# Nanobody substitutions against a MoaD family protein

Our target is a bacterial MoaD family protein: MDMKVKFFAYIRDYTNSREIEFGYCKTVRELLQRLCKKYGQKFKDRVFKGEELSGEVLILVNGRDIVHLNHLNTTLNEDDEICIFPVIAGG

Our starting nanobody, numbered sequentially along the chain, is: EVQLVESGGGLVKPGGSLRLSCAASGFSIINYALAWFRQAPGKEREFVSAILPGDVTFYADSVKGRFTISRDNAKNSLYLQMNSLRAEDTAVYYCAAGSLGGIDLPDPNSYSYWGQGTLVTVSS

The two are predicted to dock like this:
């Protein structure tokens, strides 16, 4: 089964998609790296700063922010639902 | 002042339906995770369902296929349609709102705003 990846708000401007089915990735890092290859530098600039998350996006796996899991090393299952939101700054 | 106010609870026979509402004031719900929790007498508060921006929904296994969460951003309101009700669904139902950063949808501690609860009783 393919993983489901959903994009929200201005992230959709870089992906031109609300949702895609995506081939299995073992970790969140692998998933994001492959998405960056698919969508290009503007998407990459929102997601990564160097080799780490930029802090500008939220990554949820089945409704849980990866900060509660294993961050970029979070392991994924084939039917997982991944949501990518922009971080909303301020209070 | 931020408030969440539930309504729509009541007494219903097994197999029946109820629709819960949660009106939010003092903030816009559009960018929050919104959830329903429930608490039966003598038990801990239990995750029922959540909805994220973009209307992505999540359900506890015990309610999948029977309950439907929805939201209306224009009315600043959250809803829970409960069908095929069972005695074990009897509880006080709470709506909750939490910021997306660091959210863990099933964890009550992820939510900053809570309603007062509305009682649902499923009884013959």
């Amino acid at each position: 089964m393919d993983m489901k990846v959903k994009f929200f708000a201005y992230i959709r401007d870089y992906t031109n998609s609300r949702e895609i089915e995506f081939g299995y990735c073992k970790t969140v890092r692998e998933l994001l790296q492959r998405l960056c290859k698919k969508y290009g530098q503007k998407f990459k600039d929102r997601v990564f700063k160097g080799e780490e998350l930029s802090g500008e996006v939220l990554i949820l796996v089945n409704g849980r922010d990866i900060v509660h899991l294993n961050h970029l090393n979070t392991t994924l299952n084939e039917d997982d639902e991944i949501c990518i939101f922009p971080v909303i700054a301020g209070g | 002042e931020v408030q969440l106010v539930e309504s729509g609870g009541g007494l219903v026979k097994p197999g029946g339906s109820l629709r819960l509402s949660c009106a939010a004031s003092g903030f816009s719900i559009i960018n929050y995770a919104l959830a329903w929790f429930r608490q039966a007498p003598g038990k801990e508060r239990e995750f029922v369902s959540a909805i994220l921006p973009g209307d992505v929904t999540f359900y506890a296994d015990s309610v999948k296929g029977r309950f439907t969460i929805s939201r209306d951003n224009a009315k600043n309101s959250l809803y829970l349609q409960m069908n095929s009700l069972r005695a074990e669904d009897t509880a006080v139902y709470y709506c909750a709102a939490g910021s997306l950063g660091g959210i863990d949808l099933p964890d009550p501690n992820s939510y900053s705003y809570w309603g007062q609860g509305t009682l649902v009783t499923v009884s013959s």

Every structure and binding effect here is inferred by computation, and none is measured.

Round 1. We begin with Leu105→Tyr in the binder's CDR3, where leucine rests against the target's Gly63 and shares a backbone hydrogen bond with it. Computed binding goes up sharply, and this becomes the current lead. Tyrosine keeps the contact without the hydrogen bond. The binder's Pro106 now meets target Arg64, while its Leu52 loses target Phe85 and its Val56 loses target Lys6 and Phe8. The ring may seat the loop better, though the contacts alone do not explain so large a gain.

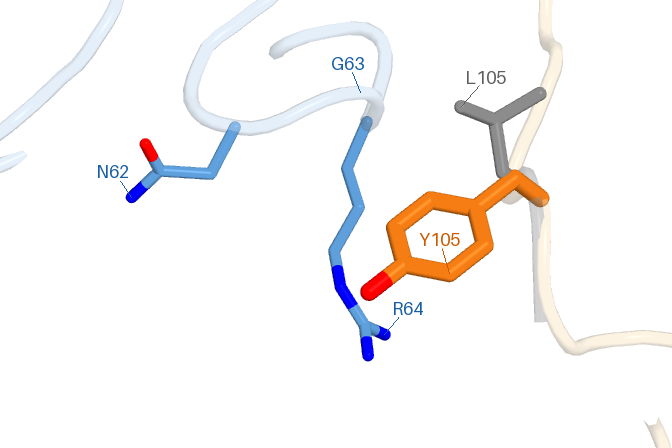
Leu105→Tyr beside target Asn62, Gly63 and Arg64, with the old side chain gray, the new one orange and the target's residues blue. Here and below, any dashes link polar atoms that lie close in one sampled model; a bond that most other predictions lack is treated as absent in the text.

Round 2. Pro53→Arg changes a CDR2 proline that lies against the target's Phe85. The variant comes out far behind in the prediction. Arginine still reaches Phe85, but a flexible, charged chain probably suits that aromatic surface less well than a compact ring.

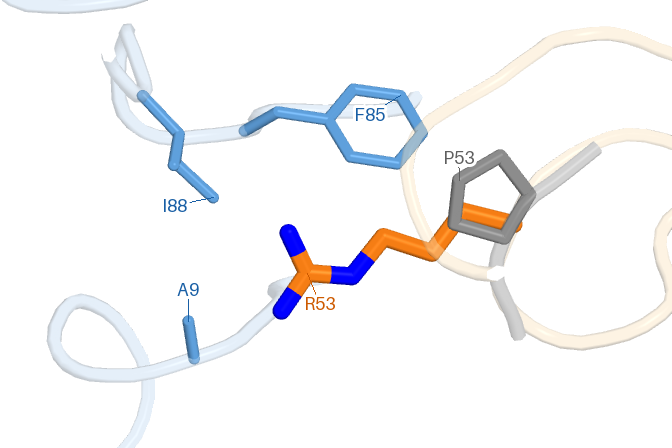
Pro53→Arg with target Ala9, Phe85 and Ile88.

Round 3. Asp104→Trp/Pro106→Gly alters two CDR3 residues that touch the target's Arg64. The aspartate also forms a salt bridge with it and contacts target His68. The pair is predicted to weaken binding greatly. No reliable pose emerges, and either the lost charge or a looser loop could be responsible.

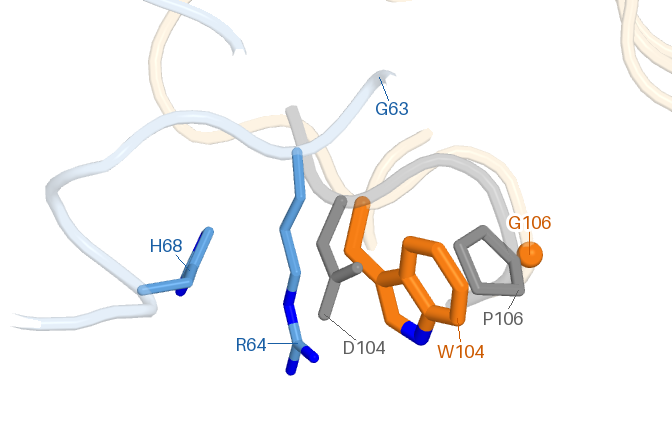
Asp104→Trp/Pro106→Gly with target Gly63, Arg64 and His68.

Round 4. Asp104→Lys, on its own, reverses the charge facing the target's Arg64 and His68. Computed binding goes down steeply. The binder cannot be placed with confidence, plausibly because repulsion from Arg64 replaces the salt bridge.

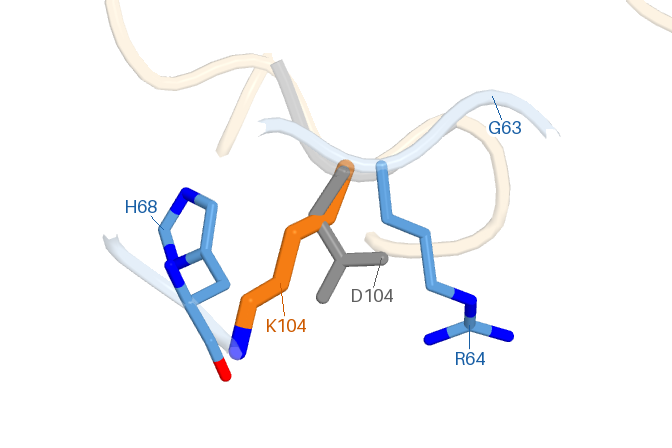
Asp104→Lys, laid onto the earlier design's pose, near target Gly63, Arg64 and His68.

Round 5. Next comes Phe58→Met/Pro106→Tyr. The CDR2 phenylalanine covers the target's Asn62 and Gly63, and the proline leans on target Arg64. This is a much poorer predicted binder, with no settled pose. Losing the flat aromatic face or the proline's rigidity might matter, but we cannot separate the two.

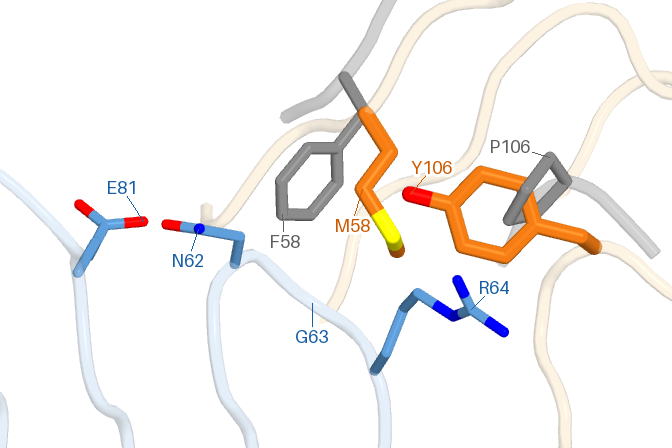
Phe58→Met/Pro106→Tyr with target Asn62, Gly63, Arg64 and Glu81.

Round 6. Leu100→Tyr/Ile103→Ser replaces two hydrophobic CDR3 residues. Leu100 touches the target's Phe85, while Ile103 sits against target Leu60 and bonds backbone to backbone with target Asp65. Together they are predicted to destabilize the complex severely, and its geometry becomes uncertain. Tyrosine may crowd its site, or serine may supply too little nonpolar surface.

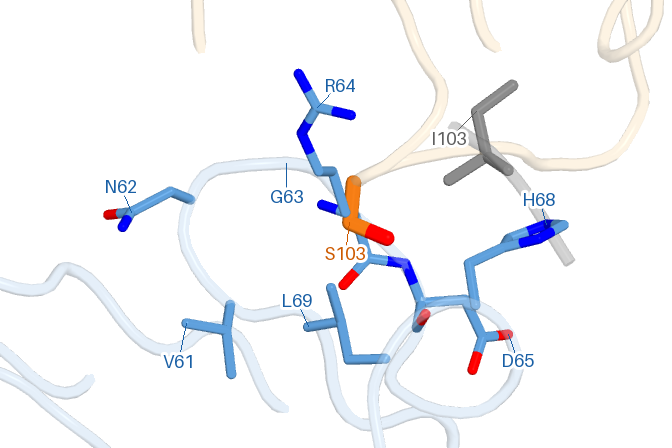
Ile103→Ser, laid onto the earlier design's pose, near target residues including Gly63, Arg64, Asp65 and His68.

Round 7. Tyr105→Lys exchanges the ring lying over the target's Gly63 for a positively charged chain. In the prediction it falls far behind the current lead. There is no dependable pose to inspect, but losing the ring and bringing positive charge near target Arg64 are both plausible costs.

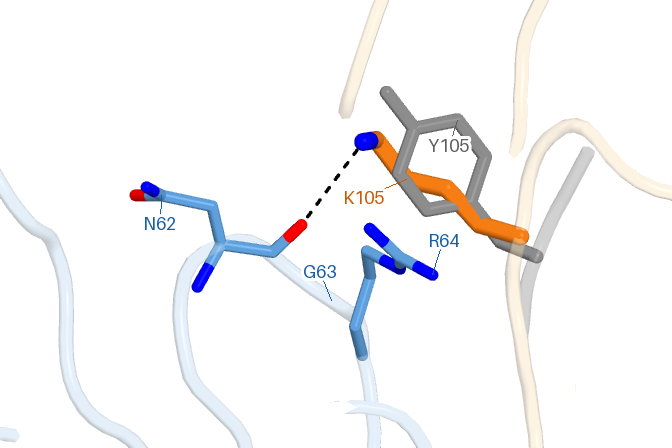
Tyr105→Lys with target Asn62, Gly63 and Arg64.

Round 8. Leu100→Trp/Asp104→Ser changes the leucine on the target's Phe85 and the aspartate against its Arg64 and His68. Computed binding drops a long way, and the new contacts cannot be assigned. Serine cannot form the salt bridge, which may be explanation enough, although the bulky tryptophan could contribute.

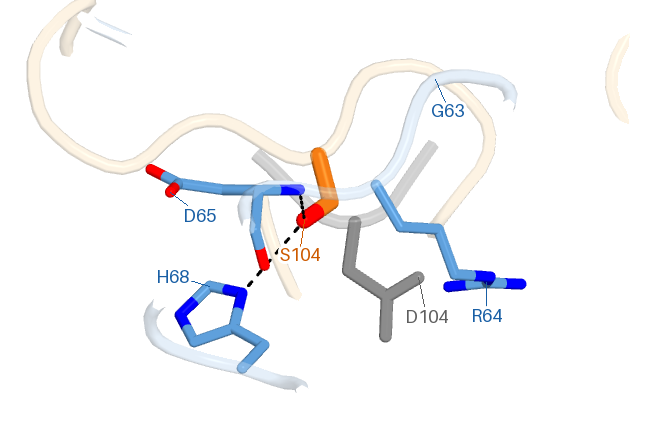
Asp104→Ser with target Gly63, Arg64, Asp65 and His68.

Round 9. Ile103→Ala shortens the residue that contacts the target's Leu60 and pairs with the backbone of its Asp65. The result is a far poorer predicted binder that finds no convincing pose. Alanine retains the same backbone groups, so hydrophobic bulk probably helps hold this stretch of CDR3 in place.

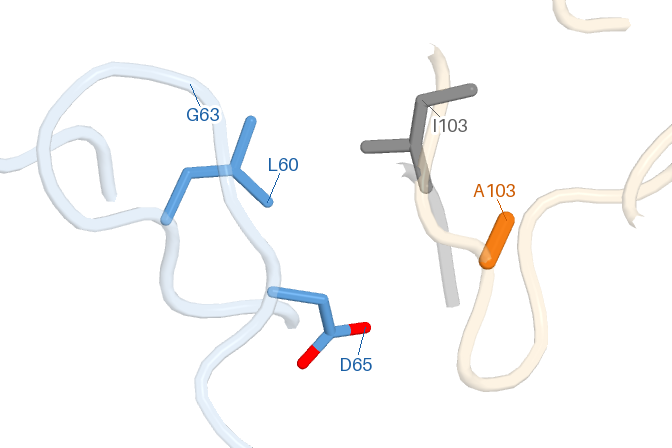
Ile103→Ala with target Leu60, Gly63 and Asp65.

Round 10. Pro53→Phe puts an aromatic ring where proline meets the target's Phe85. Computed binding goes down, though less than with arginine. Phenylalanine keeps that contact and adds target Phe8, so the contacts do not account for the decline. Both substitutions here suggest that proline's small size or its constraint on the loop matters.

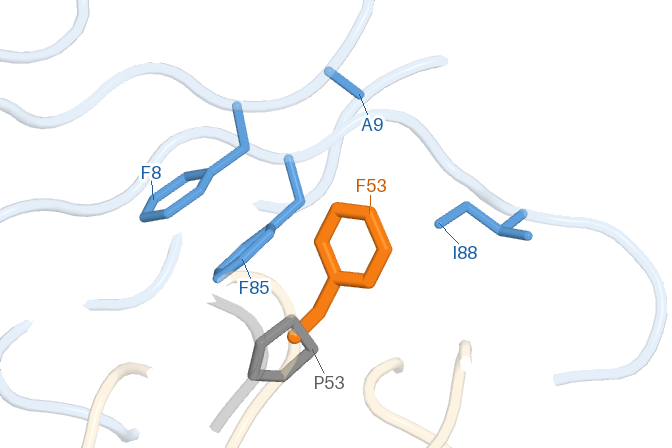
Pro53→Phe with target Phe8, Ala9, Phe85 and Ile88.

Round 11. Tyr32→Leu/Asp104→Tyr changes a CDR1 tyrosine touching the target's Gly91, along with the aspartate paired to target Arg64. It is predicted to weaken binding substantially, leaving the binder's placement unresolved. Every variant lacking Asp104 so far fares this way, which points to the salt bridge as the likelier cause.

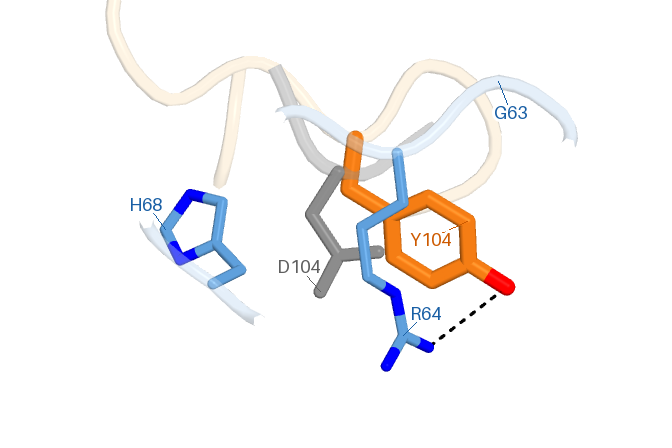
Asp104→Tyr with target Gly63, Arg64 and His68.

Round 12. Gly102→Tyr adds a side chain where the CDR3 backbone hydrogen bonds to the target's Asp65 and His68. The design comes out far behind in the prediction and yields no trustworthy pose. Such a close approach may leave no room for a ring, or may need a backbone shape that glycine adopts more easily.

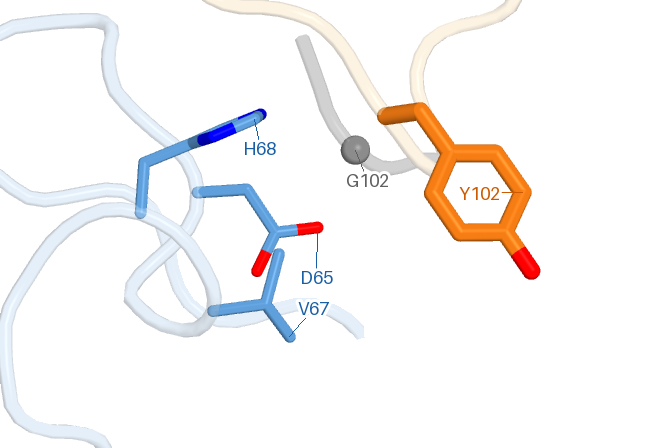
Gly102→Tyr, laid onto the earlier design's pose, near target Asp65, Val67 and His68.

Round 13. Gly101→Arg adds a side chain one position earlier, where glycine only grazes the target's Leu58 and Asp65. This is predicted to strengthen binding, and it joins Tyr105 in the current lead. Arginine lies against target Leu58 and Val87, and the binder's Val56 regains target Phe8. Since arginine's partners are hydrophobic, its long carbon stem may matter more than its charge.

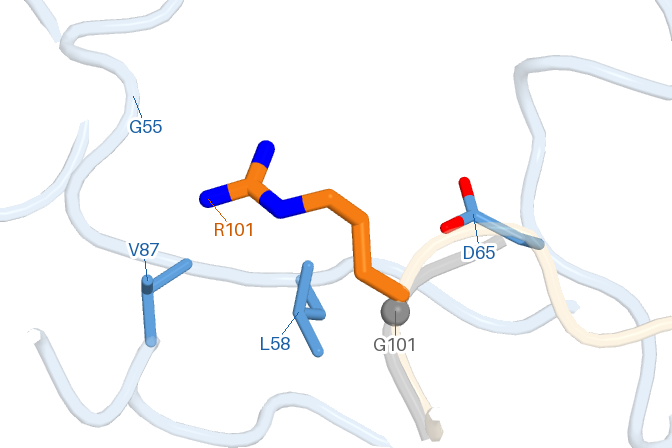
Gly101→Arg with target Gly55, Leu58, Asp65 and Val87.

Round 14. Phe58→Tyr/Ile103→Leu changes the ring over the target's Asn62 and Gly63 and the isoleucine at its Leu60 and Asp65. The pair comes out ahead in the prediction, and both substitutions enter the current lead. Tyr58 keeps the ring's contacts, reaches target Glu81, and hydrogen bonds to Glu81 and the Gly63 backbone. Leu103 retains the backbone bond to Asp65 but gives up Leu60, and the binder's Leu100 loses a contact with target Leu58. The added hydroxyl is an appealing explanation, but neither substitution is tested alone.

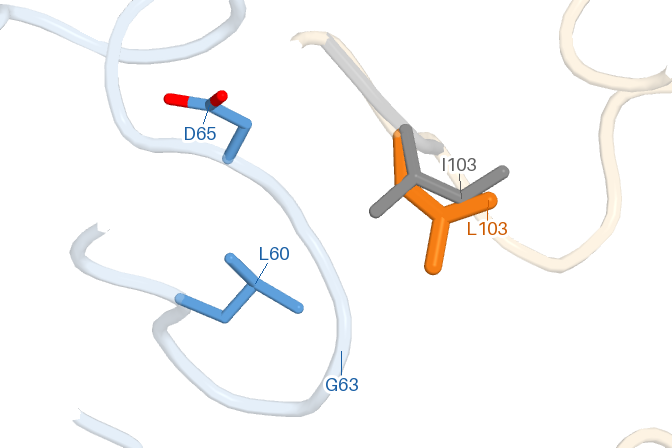
Ile103→Leu with target Leu60, Gly63 and Asp65.

Round 15. Tyr32→Leu now appears by itself, at a tyrosine that in this design just brushes the target's Gly91. Computed binding is essentially unchanged, so we keep the current lead. Leucine makes no consistent target contact. This position seems to contribute little, which supports attributing the loss in round 11 to the change at Asp104.

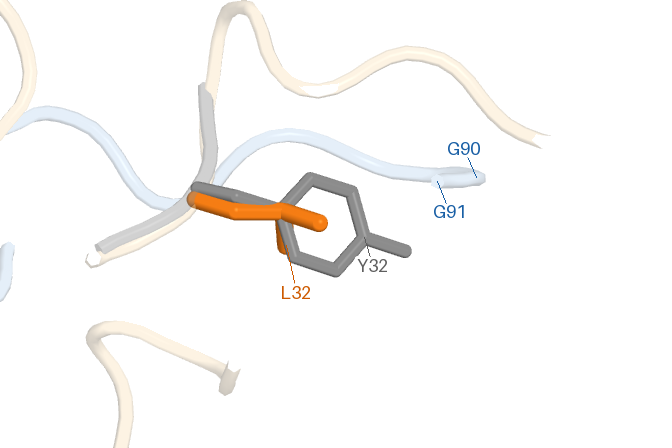
Tyr32→Leu with target Gly90 and Gly91.

Round 16. Tyr32→His/Gly54→Phe alters two residues with only glancing contacts, the tyrosine at the target's Gly91 and the CDR2 glycine at its Phe8. The combination is predicted to destabilize the complex and is set aside. His32 finds no steady partner, Phe54 touches target Phe8, Ala9 and Phe85, and the binder's Leu100 recovers target Leu58. These added contacts leave the decline unexplained. Replacing glycine may strain CDR2, but histidine could also play a part.

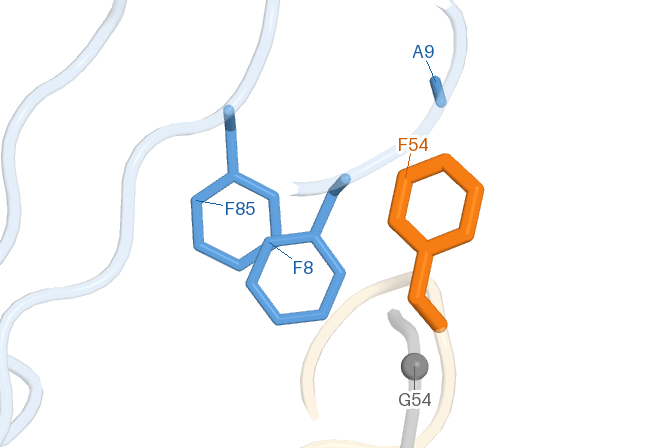
Gly54→Phe with target Phe8, Ala9 and Phe85.

Round 17. Tyr105→Asn places a small amide where the ring meets the target's Gly63. Computed binding goes down sharply. Asparagine touches Gly63 and forms the backbone hydrogen bond that leucine once made. Both residues trail tyrosine by a wide margin, suggesting that the aromatic ring is worth more than that bond.

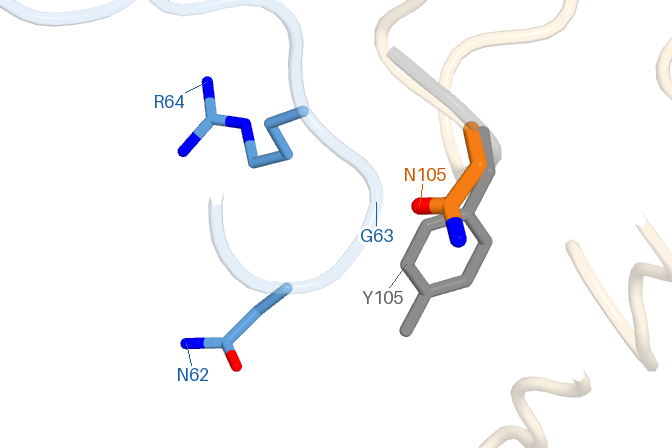
Tyr105→Asn with target Asn62, Gly63 and Arg64.

The best design overall is the one from round 14, carrying Phe58→Tyr/Gly101→Arg/Ile103→Leu/Leu105→Tyr. It is a far better predicted binder than the starting nanobody, and its interface is modelled with confidence.

Its sequence is: EVQLVESGGGLVKPGGSLRLSCAASGFSIINYALAWFRQAPGKEREFVSAILPGDVTYYADSVKGRFTISRDNAKNSLYLQMNSLRAEDTAVYYCAAGSLRGLDYPDPNSYSYWGQGTLVTVSS

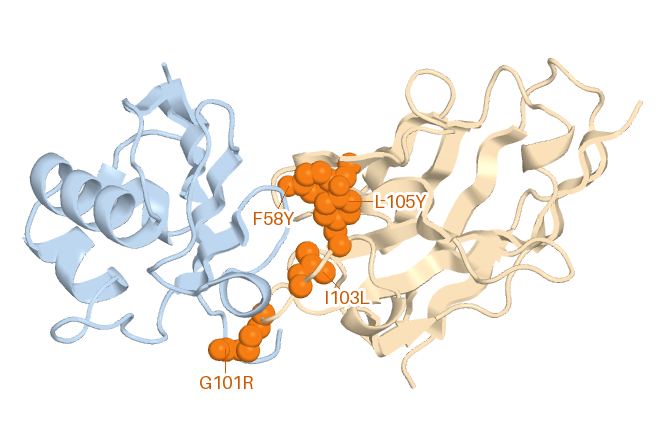
The whole final complex, with the target pale blue, the binder pale orange and the side chains that differ from the start as orange spheres.

So what does this target want from a binder? The predictions favor a CDR3 fitted closely to the target's Gly63, Arg64, Asp65 and His68. On the binder, that means glycine at 102 for a close backbone approach, a bulky aliphatic residue such as leucine or isoleucine at 103, aspartate at 104 for the salt bridge, and tyrosine at 105.

Around that core, they favor arginine at binder position 101, reaching the target's Leu58 and Val87, and proline at 53, which shares the target's Phe85 with the binder's Leu52 and Leu100. Tyrosine at binder position 58 offers hydrogen bonds to target Gly63 and Glu81, although its predicted benefit is seen only alongside Leu103.

They disfavor removing or reversing the binder's negative charge at 104, adding bulk at 102, shrinking 103, putting a large residue at 53, or trading the ring at 105 for leucine, lysine or asparagine. Extra contact is not enough in itself, since both variants that add a CDR2 phenylalanine beside the target's Phe8 touch more of the target and are still poorer predicted binders.